# Editing an antibody Fv against a Nostoc pentapeptide repeat protein

The target is a pentapeptide repeat-containing protein from an unclassified Nostoc.

Target sequence: MDRVNRDELIRRCAAGERNFAGFKLDGDLSGIDLSGADLTGNDMEEFYLASAILKRVNLVNAKLFEACLDGTDLTKADLIGADLRRARLDVANLTNADLRGARFHNTRFHKANLIGANLSGTNLGGCDF

Starting Fv, numbered sequentially along each chain: VH: QVQLQESGPGLVAPSQSLSITCTVSGFSLTSYDVNWVRQPPGKGLEWLGMIESDGDTYYNSALKSRLSISKDNSKSQVFLKMNSLHTDDTARYYCARSRLGPMDYWGQGTTVTVSS VL: DIVLTQSPASLSASVGETVTITCRASGNIGRYLAWYQQKQGKSPQLLVYYSKILADGVPSRFSGSGSGTQYSLKINSLQPDDFGSYYCQHTYDNPYTFGGGTKLEIK

All structures and outcomes come from computing and comparing predicted complexes, not from measurement.

## Light Y50R + I53S

Light Tyr50 rests against target Tyr48 and Cys68 and hydrogen-bonds to the backbone of target Glu46 and Glu66. Light Ile53 touches target Asp28 and Tyr48. With arginine and serine in their places, predicted binding is far weaker, and the starting design remains the incumbent, the best so far. No reliable pose emerges, perhaps because both edits remove nonpolar cover from target Tyr48.

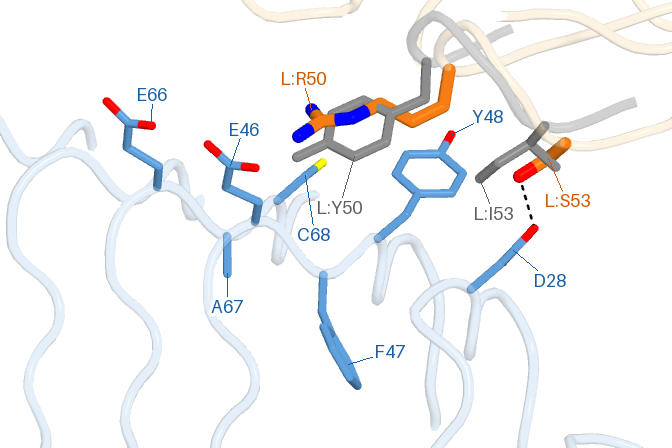
Light Y50R + I53S near target Asp28, Tyr48 and Cys68, with old side chains gray, new ones orange and target residues blue. Each close-up shows one of several predicted models, with close polar atoms joined by dashes; some don't hold up in repeat predictions, and the text doesn't count them.

## Heavy D56Q + light Y50L + I53R

Heavy Asp56, which forms a salt bridge with target Lys111, becomes neutral glutamine. Light Tyr50 and Ile53, both against target Tyr48, become leucine and arginine. This variant is also predicted to bind much more weakly. Its placement is uncertain, so the lost charge and the altered packing are both possible causes.

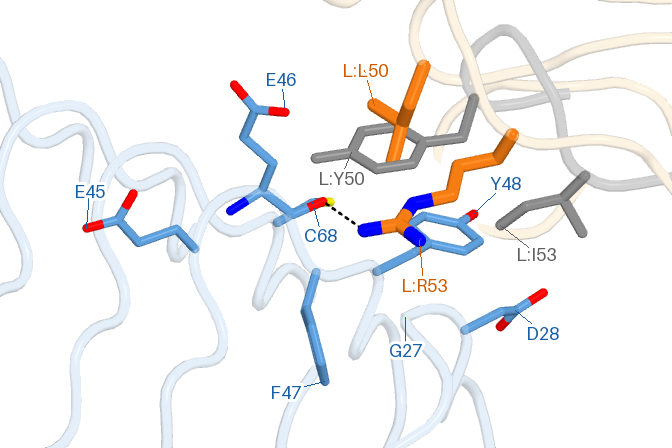
Light Y50L + I53R beside target Asp28, Tyr48 and Cys68.

## Light I53Y + Y92Q

Tyrosine replaces light Ile53 over target Asp28 and Tyr48. Glutamine replaces light Tyr92, whose backbone hydrogen-bonds to target Arg88 and Arg108. Predicted binding is stronger, and both edits enter the incumbent.

Light Tyr53 keeps the old contacts and also reaches target Gly27, hydrogen-bonding to its backbone. Light Gln92 preserves the main-chain bonds. Elsewhere, light Tyr49 gains a hydrogen bond to target Asp28, light Arg31 trades its bond to the target Glu46 backbone for a salt bridge, and heavy Leu100 meets target Val91, while heavy Arg99 loses its bond to target Ser51. The reach of the new ring is a plausible cause, though the edits are not tested separately.

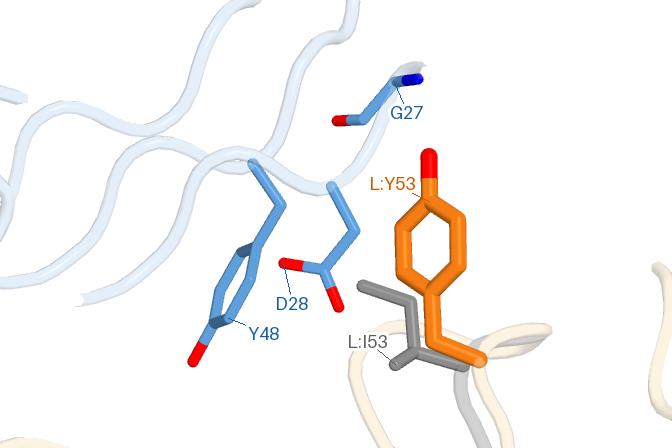
Light I53Y with target Gly27, Asp28 and Tyr48.

## Heavy D56T + P102R + light Y50V

Threonine replaces heavy Asp56, the partner of target Lys111, and arginine replaces heavy Pro102, which grazes target Tyr48. Valine replaces light Tyr50 on target Tyr48 and Cys68. The result is far weaker predicted binding, with no dependable pose. Valine probably cannot span the surface that a ring covers, but either heavy edit could also contribute.

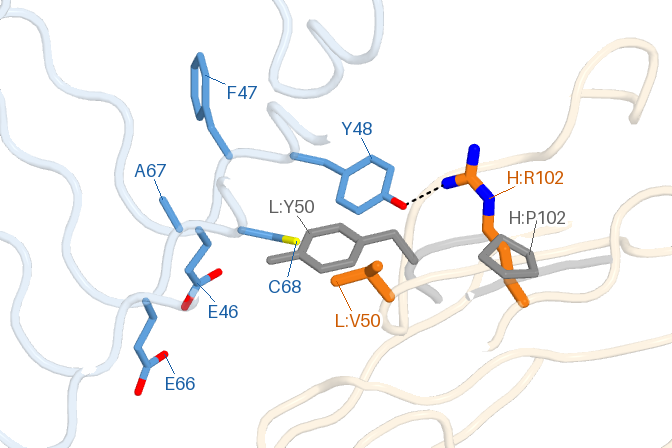
Light Y50V and heavy P102R near target Tyr48, Glu66 and Cys68.

## Heavy R99T + light Y50R + Q92W

Heavy Arg99 only brushes target Ser51 and Gly71, light Tyr50 covers target Tyr48 and Cys68, and the light Gln92 backbone holds target Arg88 and Arg108. Changing them to threonine, arginine and tryptophan greatly weakens predicted binding. The Fv finds no convincing position. Suspicion falls on light Y50R, shared with the first variant, since a flexible cation is a poor mimic of a flat ring.

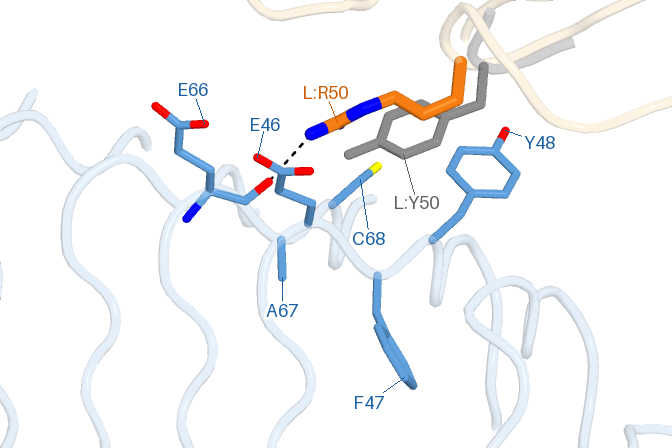
Light Y50R among target Glu46, Tyr48, Glu66 and Cys68.

## Light Y32W + T91Y

Light Tyr32 lies against target Cys68 and Arg88, and the light Thr91 backbone bonds to the same arginine. With larger side chains at both sites, predicted binding is weaker. Yet those contacts persist, light Trp32 also touches target Glu66, and the heavy Leu100 backbone gains a bond to target Arg88. The contacts do not explain the loss.

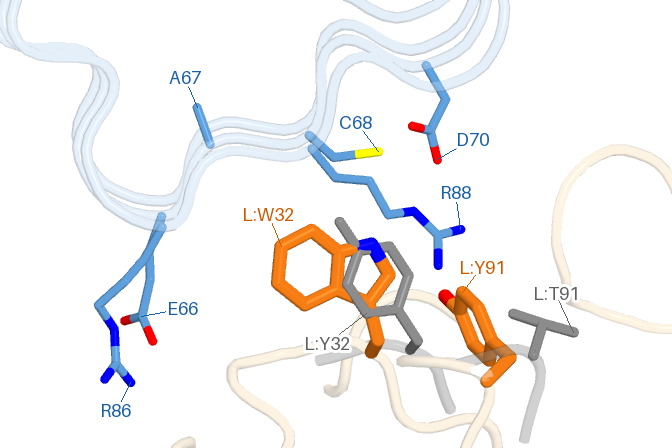
Light Y32W + T91Y around target Glu66, Cys68 and Arg88.

## Light Y32W + Y53D

Tryptophan again replaces light Tyr32 on target Cys68 and Arg88, while aspartate replaces light Tyr53 on target Gly27, Asp28 and Tyr48. Predicted binding becomes much weaker, and no trustworthy pose results. Aspartate offers little packing surface and may be repelled by target Asp28.

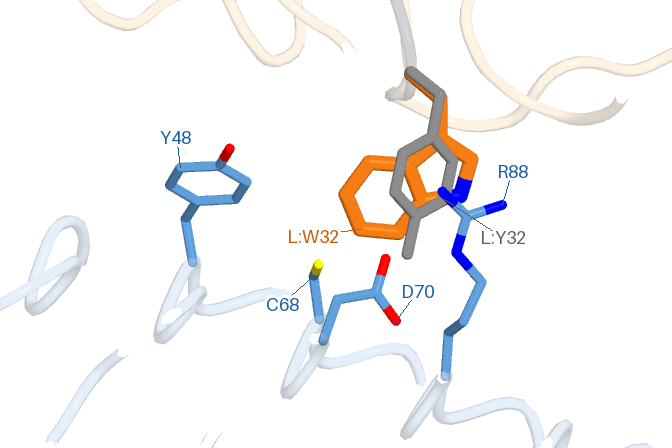
Light Y32W, laid onto the incumbent's pose, near target Tyr48, Cys68 and Arg88.

## Heavy M103F + light Y53K

Heavy Met103, which has no steady target contact, becomes phenylalanine. Light Tyr53, over target Gly27, Asp28 and Tyr48, becomes lysine. The pair gives far weaker predicted binding and an unresolved pose. A positive charge near target Asp28 seems not to substitute for the ring, although the heavy edit might disturb the Fv itself.

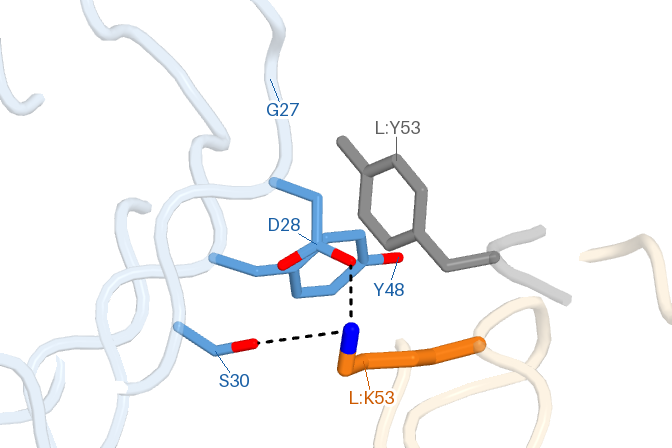
Light Y53K beside target Gly27, Asp28 and Tyr48.

## Heavy E52D + light Y50I

Heavy Glu52, salt-bridged to target Lys111, shortens to aspartate, and light Tyr50, on target Tyr48 and Cys68, becomes isoleucine. Binding is predicted to be far weaker. The pose is too uncertain to read, but keeping an acid at one site and hydrophobicity at the other is apparently not enough. Reach and shape may matter too.

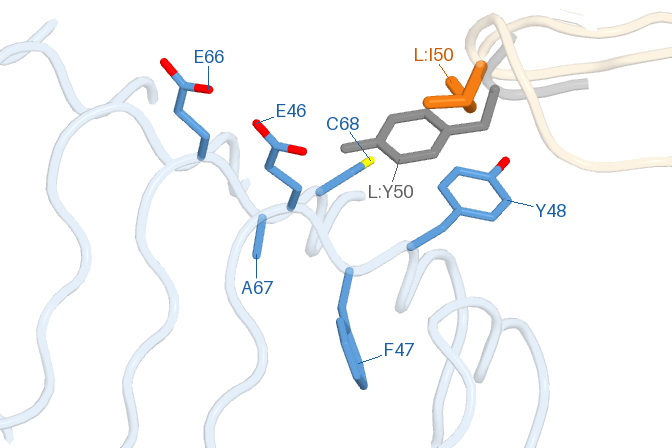
Light Y50I with target Tyr48, Glu66 and Cys68.

## Heavy L100F + light R31W + Y53W

Heavy Leu100 touches target Asp70 and Val91, light Arg31 pairs with target Glu46, and light Tyr53 spans target Gly27, Asp28 and Tyr48. Bulky aromatic replacements at all three sites weaken predicted binding.

Heavy Phe100 contacts target Gly71 instead of Val91. Light Trp31 hydrogen-bonds to target Glu66 but cannot form the salt bridge. Light Trp53 loses both target Tyr48 and the bond to target Gly27, and light Thr91 releases target Arg88. The added bulk probably fails to repay these losses.

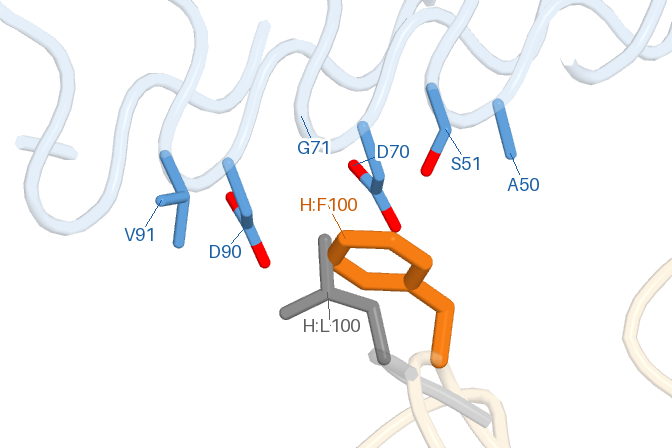
Heavy L100F near target Asp70, Gly71 and Val91.

## Heavy D56N + Y58W

Heavy Asp56 forms a salt bridge with target Lys111, which heavy Tyr58 only skims. Asparagine and tryptophan here make predicted binding much weaker. Heavy Asn56 hardly reaches the lysine and heavy Trp58 has no stable contact, though heavy Arg99 regains its bond to target Ser51. Because asparagine is nearly aspartate's shape, lost charge is a likely cause, but an effect of the tryptophan cannot be excluded.

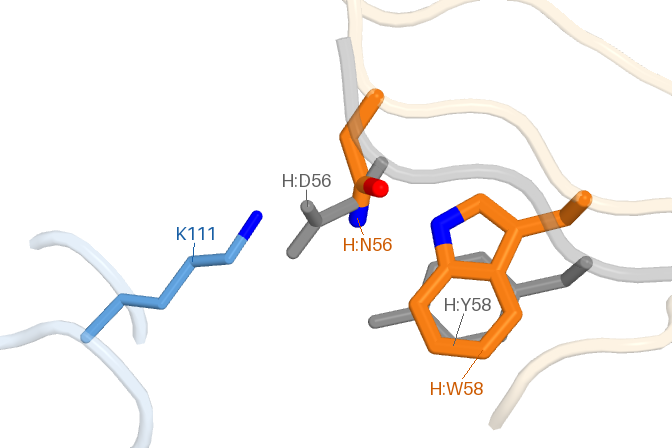
Heavy D56N + Y58W with target Lys111.

## Heavy L100R + light Y50F

Arginine replaces heavy Leu100 on target Asp70 and Val91. Light Tyr50, which covers target Tyr48 and Cys68 and bonds to the target Glu66 backbone, loses its hydroxyl. Predicted binding strengthens, and this variant becomes the incumbent.

Heavy Arg100 retains leucine's contacts, forms a salt bridge with target Asp90 and bonds through its backbone to target Arg88. These gains may outweigh its closeness to the like charges of target Arg108 and Lys111. Light Phe50 keeps the packing without the hydrogen bond, suggesting that the ring is the important part there.

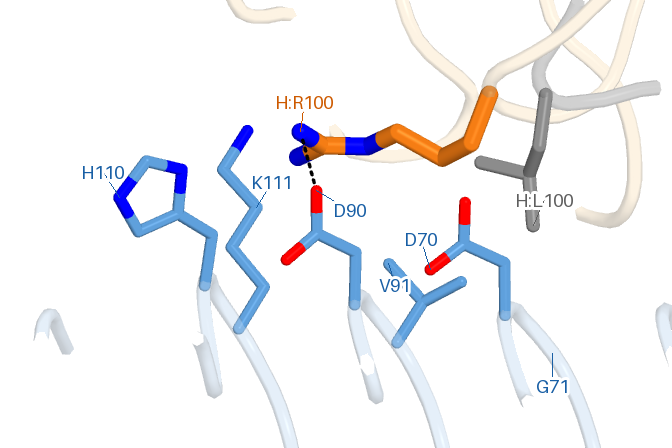
Heavy L100R among target Asp70, Asp90, Val91 and Lys111.

## Heavy S53P + light Y49F + Q92Y

Heavy Ser53, with no lasting target contact, becomes proline. Light Tyr49, a framework residue that hydrogen-bonds to target Asp28 and touches target Tyr48, becomes phenylalanine. Light Gln92, whose backbone binds target Arg88 and Arg108, reverts to tyrosine. The variant has stronger predicted binding, so all three edits carry forward.

Light Phe49 keeps its packing but loses the hydrogen bond, and light Tyr92 keeps the backbone bonds. Target Glu46 gains a salt bridge from light Lys52 and a bond to its backbone from light Tyr53, while heavy Arg100 leaves target Asp70. Heavy Pro53 still makes no steady contact but might stiffen its loop. The benefit may be indirect and cannot be assigned to one edit.

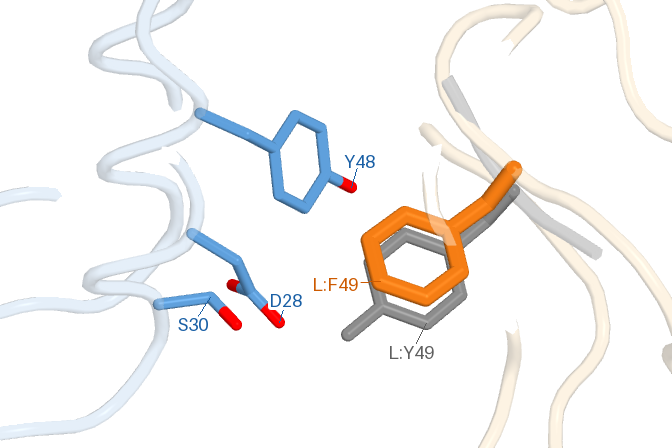
Light Y49F beside target Asp28, Ser30 and Tyr48.

## Light F50L + Y53K

Light Phe50 and Tyr53, which both lean on target Tyr48, become leucine and lysine. Predicted binding is far weaker than the incumbent's. Light Leu50 holds target Tyr48 but loses Cys68, and light Lys53 merely grazes target Glu46. Light Arg31 gives up its salt bridge for a bond to the target Glu66 backbone. Without the rings, this patch seems too sparsely covered.

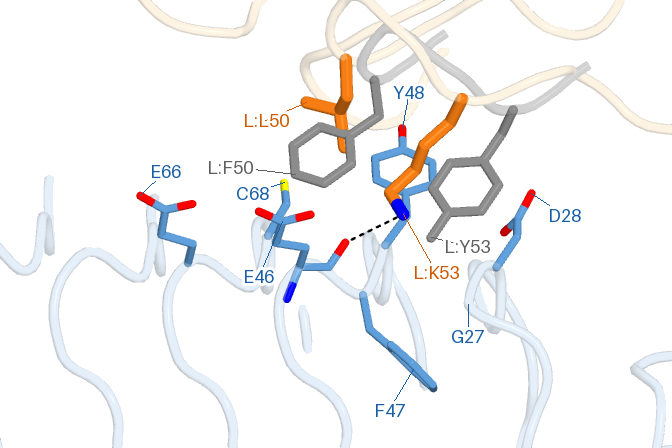
Light F50L + Y53K near target Asp28, Glu46, Tyr48 and Cys68.

## Light Y32H + Y53I

Histidine replaces light Tyr32 on target Cys68 and Arg88. Light Tyr53, bonded to the backbone of target Gly27 and Glu46, returns to isoleucine. Weaker predicted binding follows. Light His32 keeps its neighbours, but light Ile53 retains only the packing against target Asp28 and Tyr48. Light Lys52 also loses its salt bridge, and light Phe49 parts from target Asp28. These losses point toward light position 53 without clearing the histidine.

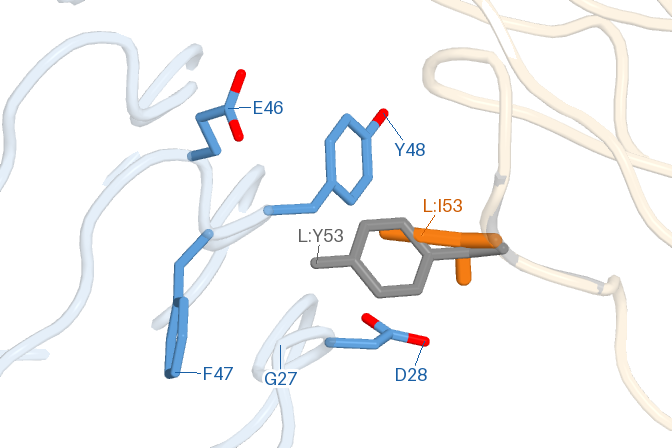
Light Y53I with target Gly27, Asp28, Glu46 and Tyr48.

## Light R31K + F50M + Y53E

Light Arg31 pairs with target Glu46, light Phe50 covers target Tyr48 and Cys68, and light Tyr53 lies over target Gly27, Asp28 and Tyr48. With lysine, methionine and glutamate, predicted binding is much weaker, and the Fv cannot be placed reliably. Losing both rings while adding an acid near target Asp28 and Glu46 is a plausible explanation.

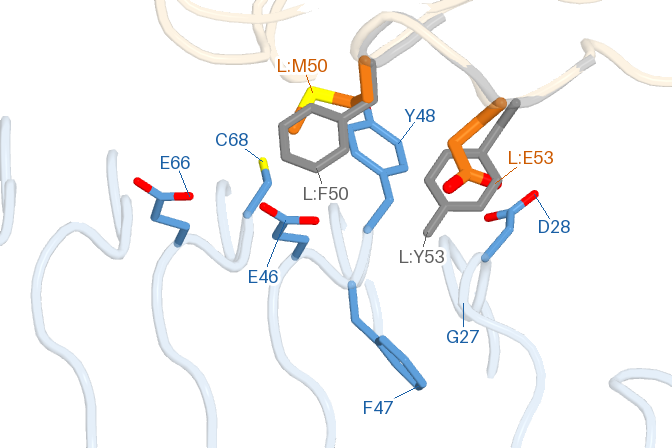
Light F50M + Y53E, laid onto the incumbent's pose, near target Asp28, Glu46, Tyr48 and Cys68.

## The resulting design and what the target favors

The best design is the incumbent established by heavy S53P + light Y49F + Q92Y. It differs from the start by heavy S53P + L100R and light Y49F + Y50F + I53Y. Its predicted binding is far stronger than the starting design's, and its interface is modelled with confidence.

Final Fv: VH: QVQLQESGPGLVAPSQSLSITCTVSGFSLTSYDVNWVRQPPGKGLEWLGMIEPDGDTYYNSALKSRLSISKDNSKSQVFLKMNSLHTDDTARYYCARSRRGPMDYWGQGTTVTVSS VL: DIVLTQSPASLSASVGETVTITCRASGNIGRYLAWYQQKQGKSPQLLVFFSKYLADGVPSRFSGSGSGTQYSLKINSLQPDDFGSYYCQHTYDNPYTFGGGTKLEIK

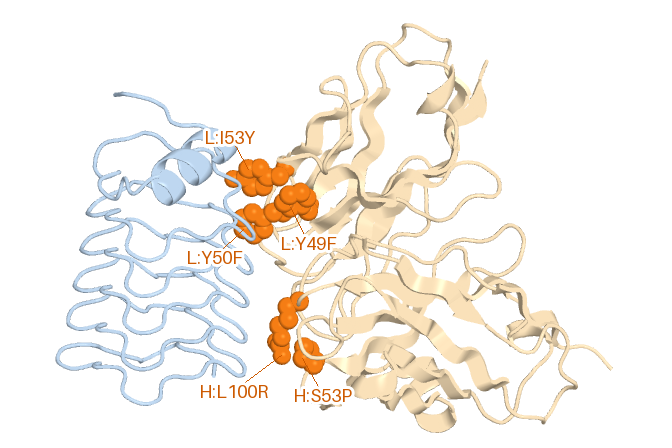
The whole final complex, with the target pale blue, the binder pale orange and side chains that differ from the start as orange spheres.

The predictions favor aromatic rings at light positions 49, 50 and 53, gathered around target Tyr48. Phenylalanine serves at light 49 and 50, whereas light 53 favors tyrosine, which both packs and hydrogen-bonds to the target backbone. Light Tyr32 extends the aromatic surface across target Cys68 and Arg88.

Around these rings, the predictions favor complementary charges. Heavy Glu52, Asp54 and Asp56 engage target Lys111, heavy Arg100 meets target Asp90, light Arg31 and Lys52 pair with target Glu46, and light Asp93 pairs with target Arg108. Light 91 and 92 bond to target arginines through the backbone, and light 92 accommodates either glutamine or tyrosine.

Every variant combines edits, so rules for single positions remain inferences. With that limit, the predictions argue against a nonaromatic residue at light 50, a small or charged one at light 53, a neutral one at heavy 56, and extra bulk at light 32 and 91 together.